# Redesigning a two-helix minibinder against Hin recombinase

The target is Hin recombinase from an unclassified *Rhodococcus*.

Target sequence: MATLEHPAPPPKTSRACPSCGHEPATRSEAAHQRADLAVSWLYLDSEVPGVIIARHHCRSCQPEEPAVDVACTVCGDGPILVGELAIGAATNSAPPEPVQRWLTEEGWQMEPTLLCPDHA

Starting binder: QYPDYESIAELIRELIELLEYLIELEKEQEENGGSSGAMNADIITVRKSIRFIIMEIIAFIKQQ

Computed backbone of the complex, before any changes:
């Protein structure tokens, strides 16, 4: 079974994109992809009202639609909003309620300023 | 737990490549009038990736 992917954790966590299966061709591409995959992209679930789906994208499959940056005031880390969530955030100058719940459940502080779990 | 990097020099090369790419993206955005949503998403993503690599460098140093 020389053609089987190794079941060892490192190759899966460092190589293939979970959304599209892209495998990087070089060590440099693999390092860039690992960094890209650390970012959560937030979507509104099309089937369950008010539910957030978090996805991870490599450079080749990331959305090309308008996006809104959700960023910790201290470090800039945070998820990216797309689709209806991005439109709602831009229109109201505030994250939509489902995003606020997601952030709270993830340990973010919303008031008086937006802080990630590491800085809350 | 499993590092993809052989040395801190590899991480620094990756950081430099991301910074150069960010500069290129920002120049393209300026040339296009800053209007493309896809360009905006790319810039957001690359900035977050740069921060991730900086944290990997810090973690690598702390393991020493």
């Amino acid at each position: 079974m020389a053609t089987l992917e190794h079941p060892a954790p490192p190759p899966k966590t460092s190589r293939a994109c979970p959304s599209c299966g892209h495998e990087p061709a070089t060590r440099s591409e693999a390092a860039h992809q690992r960094a890209d995959l650390a970012v959560s992209w937030l979507y509104l679930d099309s089937e369950v009202p008010g539910v957030i789906i978090a996805r991870h994208h490599c450079r080749s499959c990331q959305p090309e639609e308008p996006a809104v940056d959700v960023a910790c005031t201290v470090c800039g880390d945070g998820p990216i909003l797309v689709g209806e969530l991005a439109i709602g955030a831009a229109t109201n100058s505030a994250p939509p309620e489902p995003v606020q719940r997601w952030l709270t459940e993830e340990g973010w502080q919303m008031e008086p300023t937006l802080l990630c779990p590491d800085h809350a | 737990q499993y590092p993809d990097y052989e040395s801190i020099a590899e991480l620094i090369r990756e950081l430099i490549e991301l910074l150069e790419y960010l500069i290129e993206l920002e120049k393209e955005q300026e040339e296009n009038g800053g209007s493309s949503g896809a360009m905006n998403a790319d810039i957001i993503t690359v900035r977050k990736s740069i921060r991730f690599i900086i944290m990997e460098i810090i973690a690598f140093i702390k393991q020493q």

Both the structures and the binding outcomes described here were computed; no laboratory affinity measurement supports them.

## p.Gly37Phe + p.Ile44Leu

The first variant joined p.Gly37Phe, at the start of the binder's second helix, to p.Ile44Leu, further along it. The pair was predicted to bind better than the starting design. Gly37 had made no steady contact, whereas Phe37 packed against the target's Glu64, Glu65 and Pro66. Leu44 kept Ile44's contacts with target Ala67 and Ile80, and exchanged Asp69 for Val68. Nearby, binder Asn40 gained a side-chain hydrogen bond to the backbone of target Ala67. The added nonpolar surface at position 37 probably helped, though the two swaps were not separated. This variant became the reference.

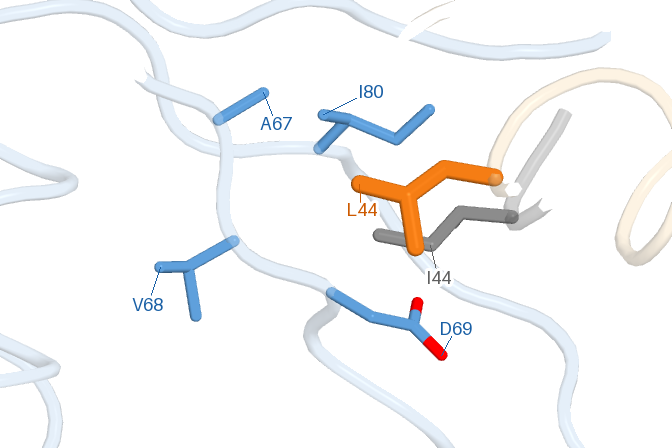
Binder p.Ile44Leu beside target Ala67, Val68, Asp69 and Ile80, with the old side chain in gray, the new one in orange and the target's residues in blue. Each close-up shows one of several predicted models, with close polar atoms joined by dashes; the description keeps to bonds found in a majority of the models.

## p.Phe37Thr + p.Ala41Gly

Next, p.Phe37Thr was paired with p.Ala41Gly, one helical turn later. The variant was predicted to bind far worse, and the model found no dependable placement for it on the target. In the reference, Phe37 lay against target Glu64, Glu65 and Pro66, while Ala41 packed against target Trp41. Threonine offers less nonpolar surface than phenylalanine, and glycine tends to loosen a helix; either could have contributed, and the pair does not say which mattered more. The reference stayed as it was.

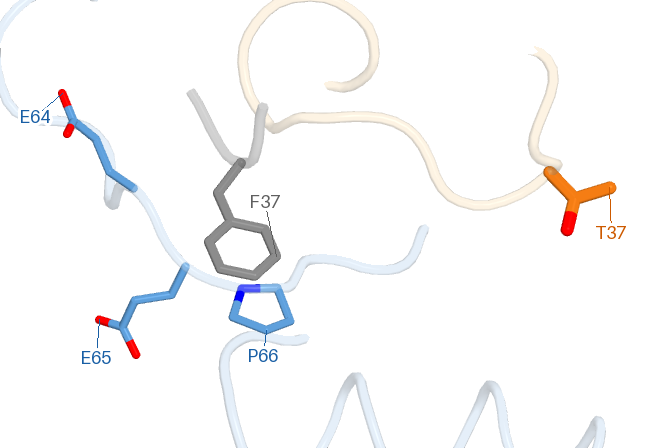
Binder p.Phe37Thr near target Glu64, Glu65 and Pro66, with the variant laid onto the earlier design's pose.

## p.Asn40Tyr + p.Phe52Leu

Here p.Asn40Tyr and p.Phe52Leu changed two contact points on helix 2. Binding was predicted to be severely impaired, again without a trustworthy pose. Asn40 had held the backbone of target Ala67 through its side chain, and Phe52 had packed against target Arg34, Ala35 and Ala38. Tyrosine is much bulkier than asparagine, and leucine lacks the flat aromatic ring of phenylalanine, so both sites are plausible sources of the loss. The variant was set aside.

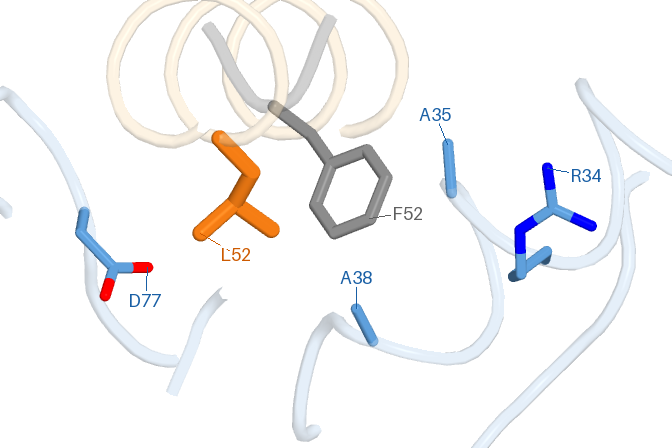
Binder p.Phe52Leu near target Arg34, Ala35, Ala38 and Asp77.

## p.Glu6Asp + p.Thr45Tyr

This variant combined p.Glu6Asp, in the loop before helix 1, with p.Thr45Tyr, in the middle of helix 2. It was predicted to be strongly harmful, and no reliable binding pose emerged. Glu6 had rested against target Arg27. Thr45 had touched target Asp36 and Arg59 and hydrogen-bonded to target Gln62. The first swap keeps the negative charge and shortens the side chain by one carbon; the second adds a large ring. Crowding at position 45 is therefore the likelier problem, though it was not tested alone. The reference did not change.

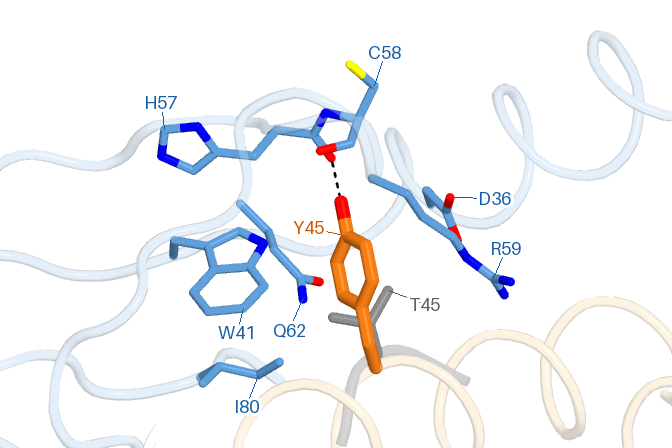
Binder p.Thr45Tyr near target Asp36, Trp41, His57, Cys58, Arg59, Gln62 and Ile80.

## p.Asp42Ala + p.Thr45Ala

Two polar residues on helix 2 were then trimmed, by p.Asp42Ala and p.Thr45Ala. The variant was predicted to improve binding, even though both hydrogen bonds to target Gln62 disappeared. Ala42 made only slight contact with Gln62, while Ala45 now packed against target Trp41. On helix 1, binder Glu17 gained a hydrogen bond to target His32, and Tyr21 settled against target Arg59. A small nonpolar residue seems to suit the surface beside Trp41 better than a polar one, although the share owed to position 42 is unknown. This variant became the new reference.

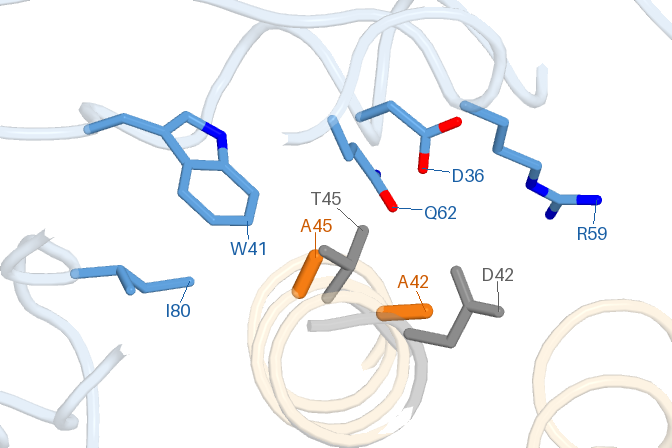
Binder p.Asp42Ala and p.Thr45Ala near target Asp36, Trp41, Arg59, Gln62 and Ile80.

## p.Ala45Gly + p.Glu56Thr

With p.Ala45Gly, the new alanine lost its methyl group; p.Glu56Thr removed a negative charge near the end of helix 2. Together they were predicted to bind far worse. The binder shifted on the target: Gly45 left Trp41 and only grazed Ala35, Ala38 and Val39, while the salt bridge between Glu56 and target Arg34 was lost. Binder Glu14 picked up a salt bridge to the same arginine, but this evidently did not compensate. A more flexible helix and a missing charge pair are both reasonable explanations. The reference was kept.

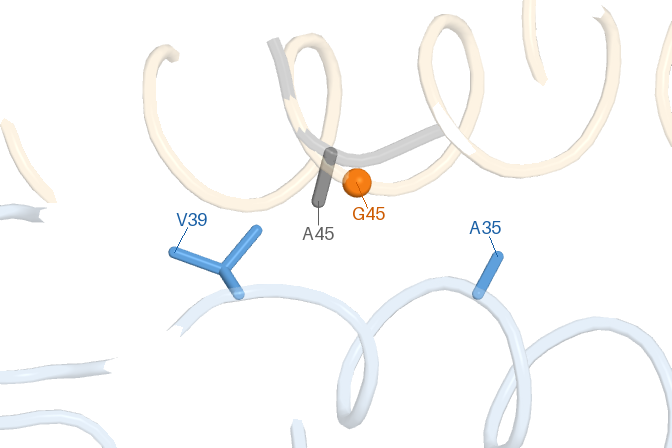
Binder p.Ala45Gly near target Ala35 and Val39, with the old binder laid onto the new pose.

## p.Phe37Asp + p.Gln63Ser

This pair put a charge at the start of helix 2 with p.Phe37Asp and altered the binder's tail with p.Gln63Ser. It was predicted to be harmless, with binding about the same as the reference's. Asp37 still lay against target Glu65 and Pro66 but lost Glu64. Binder residue 63 touched nothing steadily before or after. An acidic residue beside two target glutamates looks unfavorable on charge grounds, so the flat result suggests that position 37 is exposed enough to tolerate it. With no gain, the reference stayed.

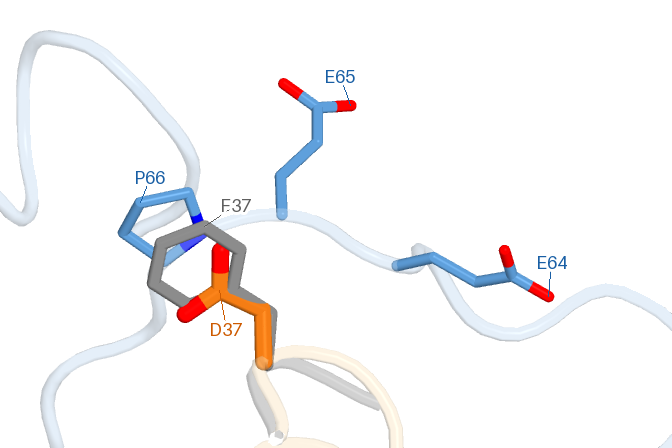
Binder p.Phe37Asp near target Glu64, Glu65 and Pro66.

## p.Ala45Ser + p.Ser49Asn

Here p.Ala45Ser and p.Ser49Asn changed two neighboring positions on the target-facing side of helix 2. Despite their modest size, the swaps were predicted to impair binding greatly. Ser45 still packed against target Trp41. Asn49 kept its contacts with target Ala35, including the hydrogen bond to its backbone, but lost the one to Asp36. The whole pose moved, bringing binder Arg13 close to the like-charged target Arg27 and costing Glu17 its hydrogen bonds to target Ser28 and His32. Asparagine is larger than serine and may have pushed the helix away, but the serine at 45 cannot be cleared. The reference held.

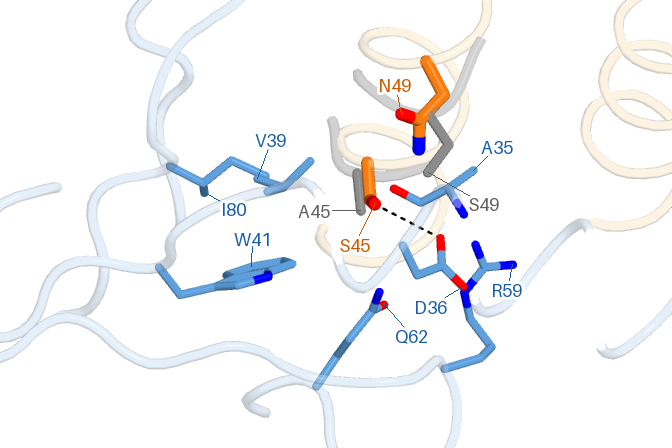
Binder p.Ala45Ser and p.Ser49Asn near target Ala35, Asp36, Val39, Trp41, Arg59, Gln62 and Ile80.

## p.Glu17Arg + p.Phe37Asn

A charge reversal on helix 1, p.Glu17Arg, was tested with p.Phe37Asn. The prediction was essentially neutral. Arg17 still packed against target His32 and hydrogen-bonded to Ser28, now to its backbone as well, but it no longer bonded to His32. Asn37 touched the same three target residues as Phe37 had. Arginine is long and polar enough to replace much of what glutamate did, which may explain the even result. The reference was unchanged.

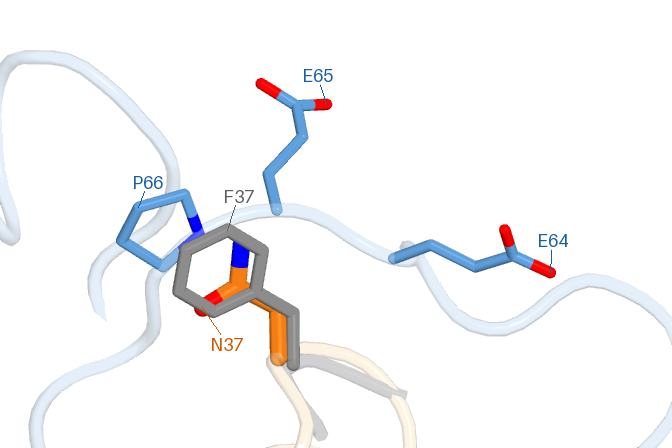
Binder p.Phe37Asn near target Glu64, Glu65 and Pro66.

## p.Glu6Ser + p.Ser49Leu

In this variant, p.Glu6Ser altered a loop residue that had no steady contact in the reference, while p.Ser49Leu placed a greasy side chain on helix 2. It was predicted to bind far worse. Ser49 had hydrogen-bonded to target Asp36 and to the backbone of Ala35; Leu49 kept only packing against Ala35. The pose shifted, and helix 1 lost the contacts of Glu17 and Leu18 with target His32. Leucine is bigger than serine and cannot hydrogen-bond through its side chain, so it probably fits this spot poorly. The earlier reference carried on.

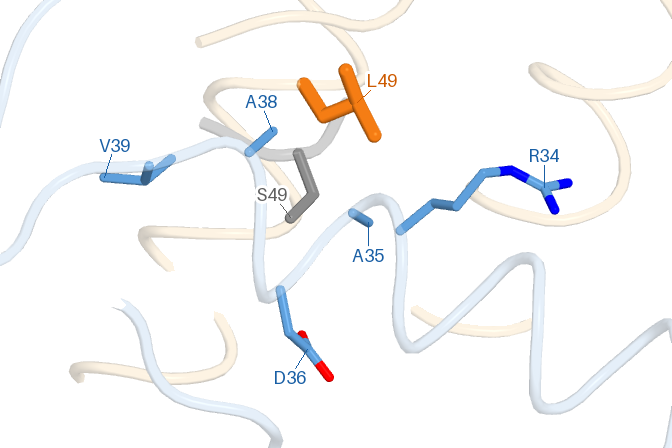
Binder p.Ser49Leu near target Arg34, Ala35, Asp36, Ala38 and Val39.

## p.Tyr2Asp + p.Phe37Asn

The swap p.Phe37Asn returned, this time beside p.Tyr2Asp near the binder's first residue. Binding was predicted to stay about level. Neither Tyr2 nor Asp2 held a steady contact, and Asn37 again lay against target Glu64, Glu65 and Pro66. Elsewhere, only the packing of binder Lys48 against target Gly78 was lost. Asparagine can evidently cover this exposed patch in the model, even without an aromatic ring. Nothing was carried forward.

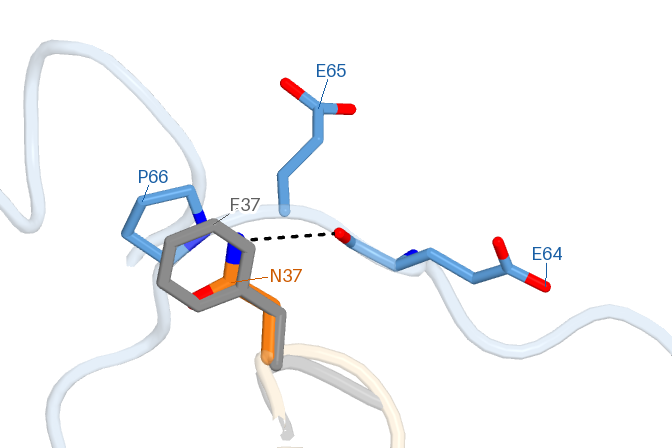
Binder p.Phe37Asn near target Glu64, Glu65 and Pro66, in the variant that also carried p.Tyr2Asp.

## p.Asn40Asp + p.Leu44Phe

The next pair, p.Asn40Asp and p.Leu44Phe, sat one turn apart on helix 2. Predicted binding was nearly unchanged. Asp40 lost the hydrogen bond to the backbone of target Ala67, while Phe44 kept Leu44's contacts with Ala67, Val68 and Ile80 and added Asp69. The wider reach of the larger ring may have offset the lost hydrogen bond, or neither change may have mattered much. The reference remained in place.

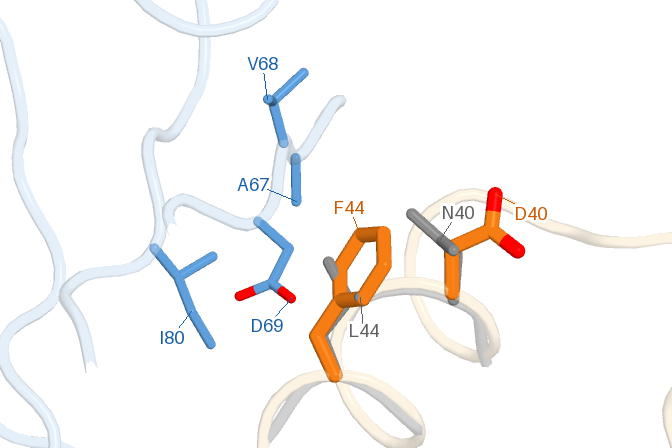
Binder p.Asn40Asp and p.Leu44Phe near target Ala67, Val68, Asp69 and Ile80.

## p.Glu14Lys + p.Tyr21Leu

Both swaps here fell on helix 1: p.Glu14Lys reversed a charge, and p.Tyr21Leu removed an aromatic ring. The variant was predicted to bind worse. Glu14 had packed against target Ala31 and His32 and hydrogen-bonded to His32; Lys14 turned to Ser28 and lost Ala31. Leu21 made only faint contact with target Arg59, where Tyr21 had packed well. A positive charge may be unwelcome on a surface that already carries Arg27 and Arg34, but the weaker contact at 21 could equally be responsible. The reference stood.

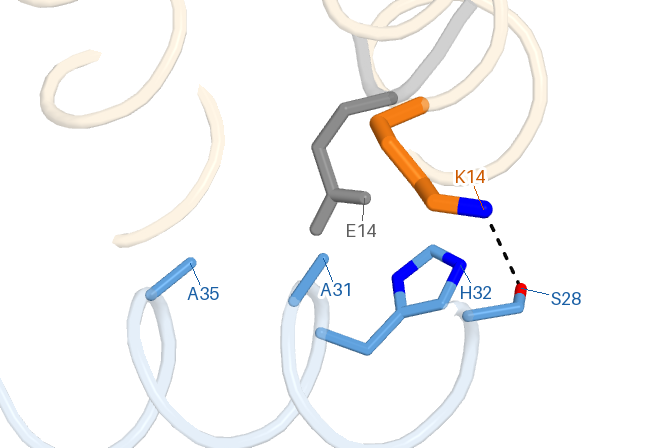
Binder p.Glu14Lys near target Ser28, Ala31, His32 and Ala35.

## p.Glu14Leu + p.Met55Lys

Position 14 changed again, now through p.Glu14Leu, together with p.Met55Lys late in helix 2. The variant was predicted to bind better. Leu14 gave up the hydrogen bonds to target His32 but still packed against it and Ala31. Met55 had lacked a steady partner, whereas Lys55 formed a salt bridge with target Asp77. Binder Tyr5 also gained a hydrogen bond to target Arg34. Nonpolar packing at 14 and opposite charges at 55 both make chemical sense, and the gain cannot be divided between them. This variant became the reference.

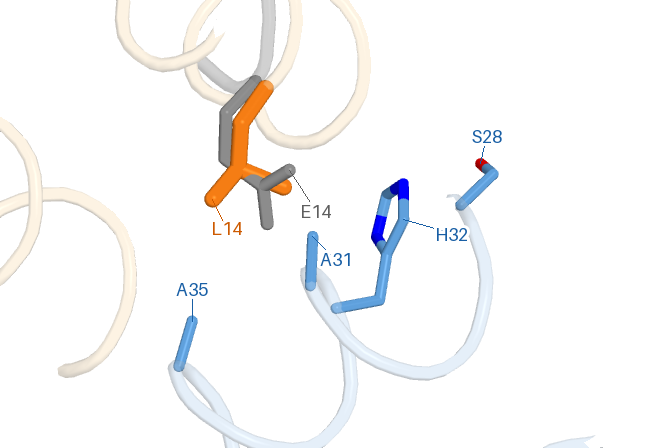
Binder p.Glu14Leu near target Ser28, Ala31, His32 and Ala35.

## p.Glu10Val + p.Lys48Gln

Two charged contacts were removed at once by p.Glu10Val on helix 1 and p.Lys48Gln on helix 2. The result was predicted to be harmless. Val10 lost the salt bridge to target Arg27. Gln48 lost the one to Asp69 and the hydrogen bond to the backbone of Val70, but still bonded to the backbones of Gly76 and Gly78. Glutamine's polar side chain may have preserved enough of lysine's role; the contacts do not explain why losing both salt bridges cost so little. The reference was retained.

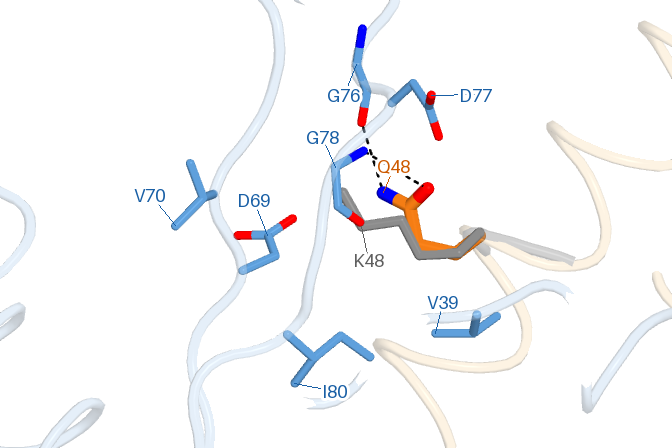
Binder p.Lys48Gln near target Val39, Asp69, Val70, Gly76, Asp77, Gly78 and Ile80.

## p.Asn40Phe + p.Lys48His

The last variant paired p.Asn40Phe with p.Lys48His. It was predicted to impair binding. Phe40 lost the hydrogen bond to target Ala67 and scarcely met that residue. His48 kept broad packing but, of lysine's polar contacts, only the hydrogen bond to the backbone of Gly78. A bulky nonpolar ring is a poor stand-in for asparagine, and histidine is shorter than lysine; either may have contributed. The reference survived as the overall best.

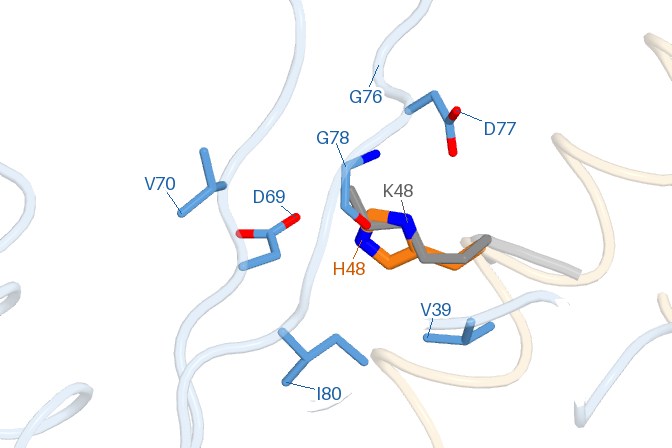
Binder p.Lys48His near target Val39, Asp69, Val70, Gly76, Asp77, Gly78 and Ile80.

## The final design

The best design carried p.Glu14Leu, p.Gly37Phe, p.Asp42Ala, p.Ile44Leu, p.Thr45Ala and p.Met55Lys. It was predicted to bind far better than the starting binder.

Final binder: QYPDYESIAELIRLLIELLEYLIELEKEQEENGGSSFAMNAAILAVRKSIRFIIKEIIAFIKQQ

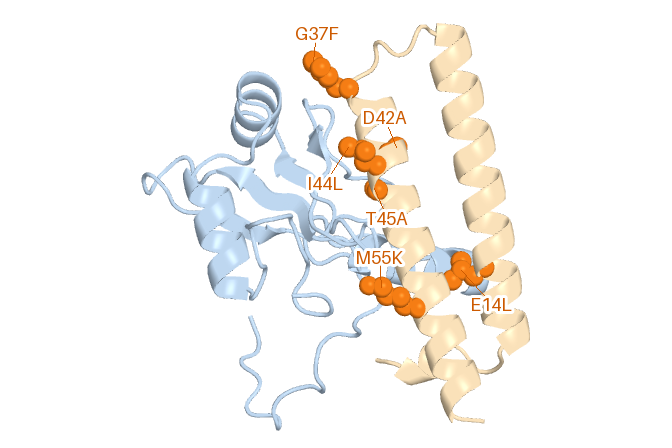
The whole final complex, with the target in pale blue, the binder in pale orange and the side chains that differ from the start as orange spheres.

## What this target wants from a binder

The predictions favored a snug, mostly nonpolar helix 2. Binder position 44 wants a sizeable nonpolar side chain against target Ala67, Val68 and Ile80; leucine served, and phenylalanine was tolerated. Positions 41 and 45 face target Trp41 and suit alanine. Glycine at either, and tyrosine or serine at 45, appeared only in variants that fared far worse, though always with a second swap. Position 49 favors a small serine beside target Ala35: asparagine and leucine both accompanied large losses. Phe52, against Ala35 and Ala38, is best left alone, on the strength of one paired test.

Polar contacts frame this core. Lys55 can pair with target Asp77. Lys48 reaches Asp69 and nearby backbone, but glutamine was tolerated there, so its salt bridge does not look essential. At position 40, asparagine is a sound choice and aspartate did no evident harm, while both bulky aromatic rings came with losses.

On helix 1, position 14 favors leucine against target Ala31 and His32, and lysine is better avoided. Tyr21 is worth keeping against Arg59, though its value was never isolated. Position 37 is forgiving: phenylalanine arrived with a gain, yet aspartate and asparagine held level. The broad advice is to fill the nonpolar center with side chains of the right size, place charges opposite their partners at the rim, and avoid bulk or added flexibility where helix 2 lies closest to the target.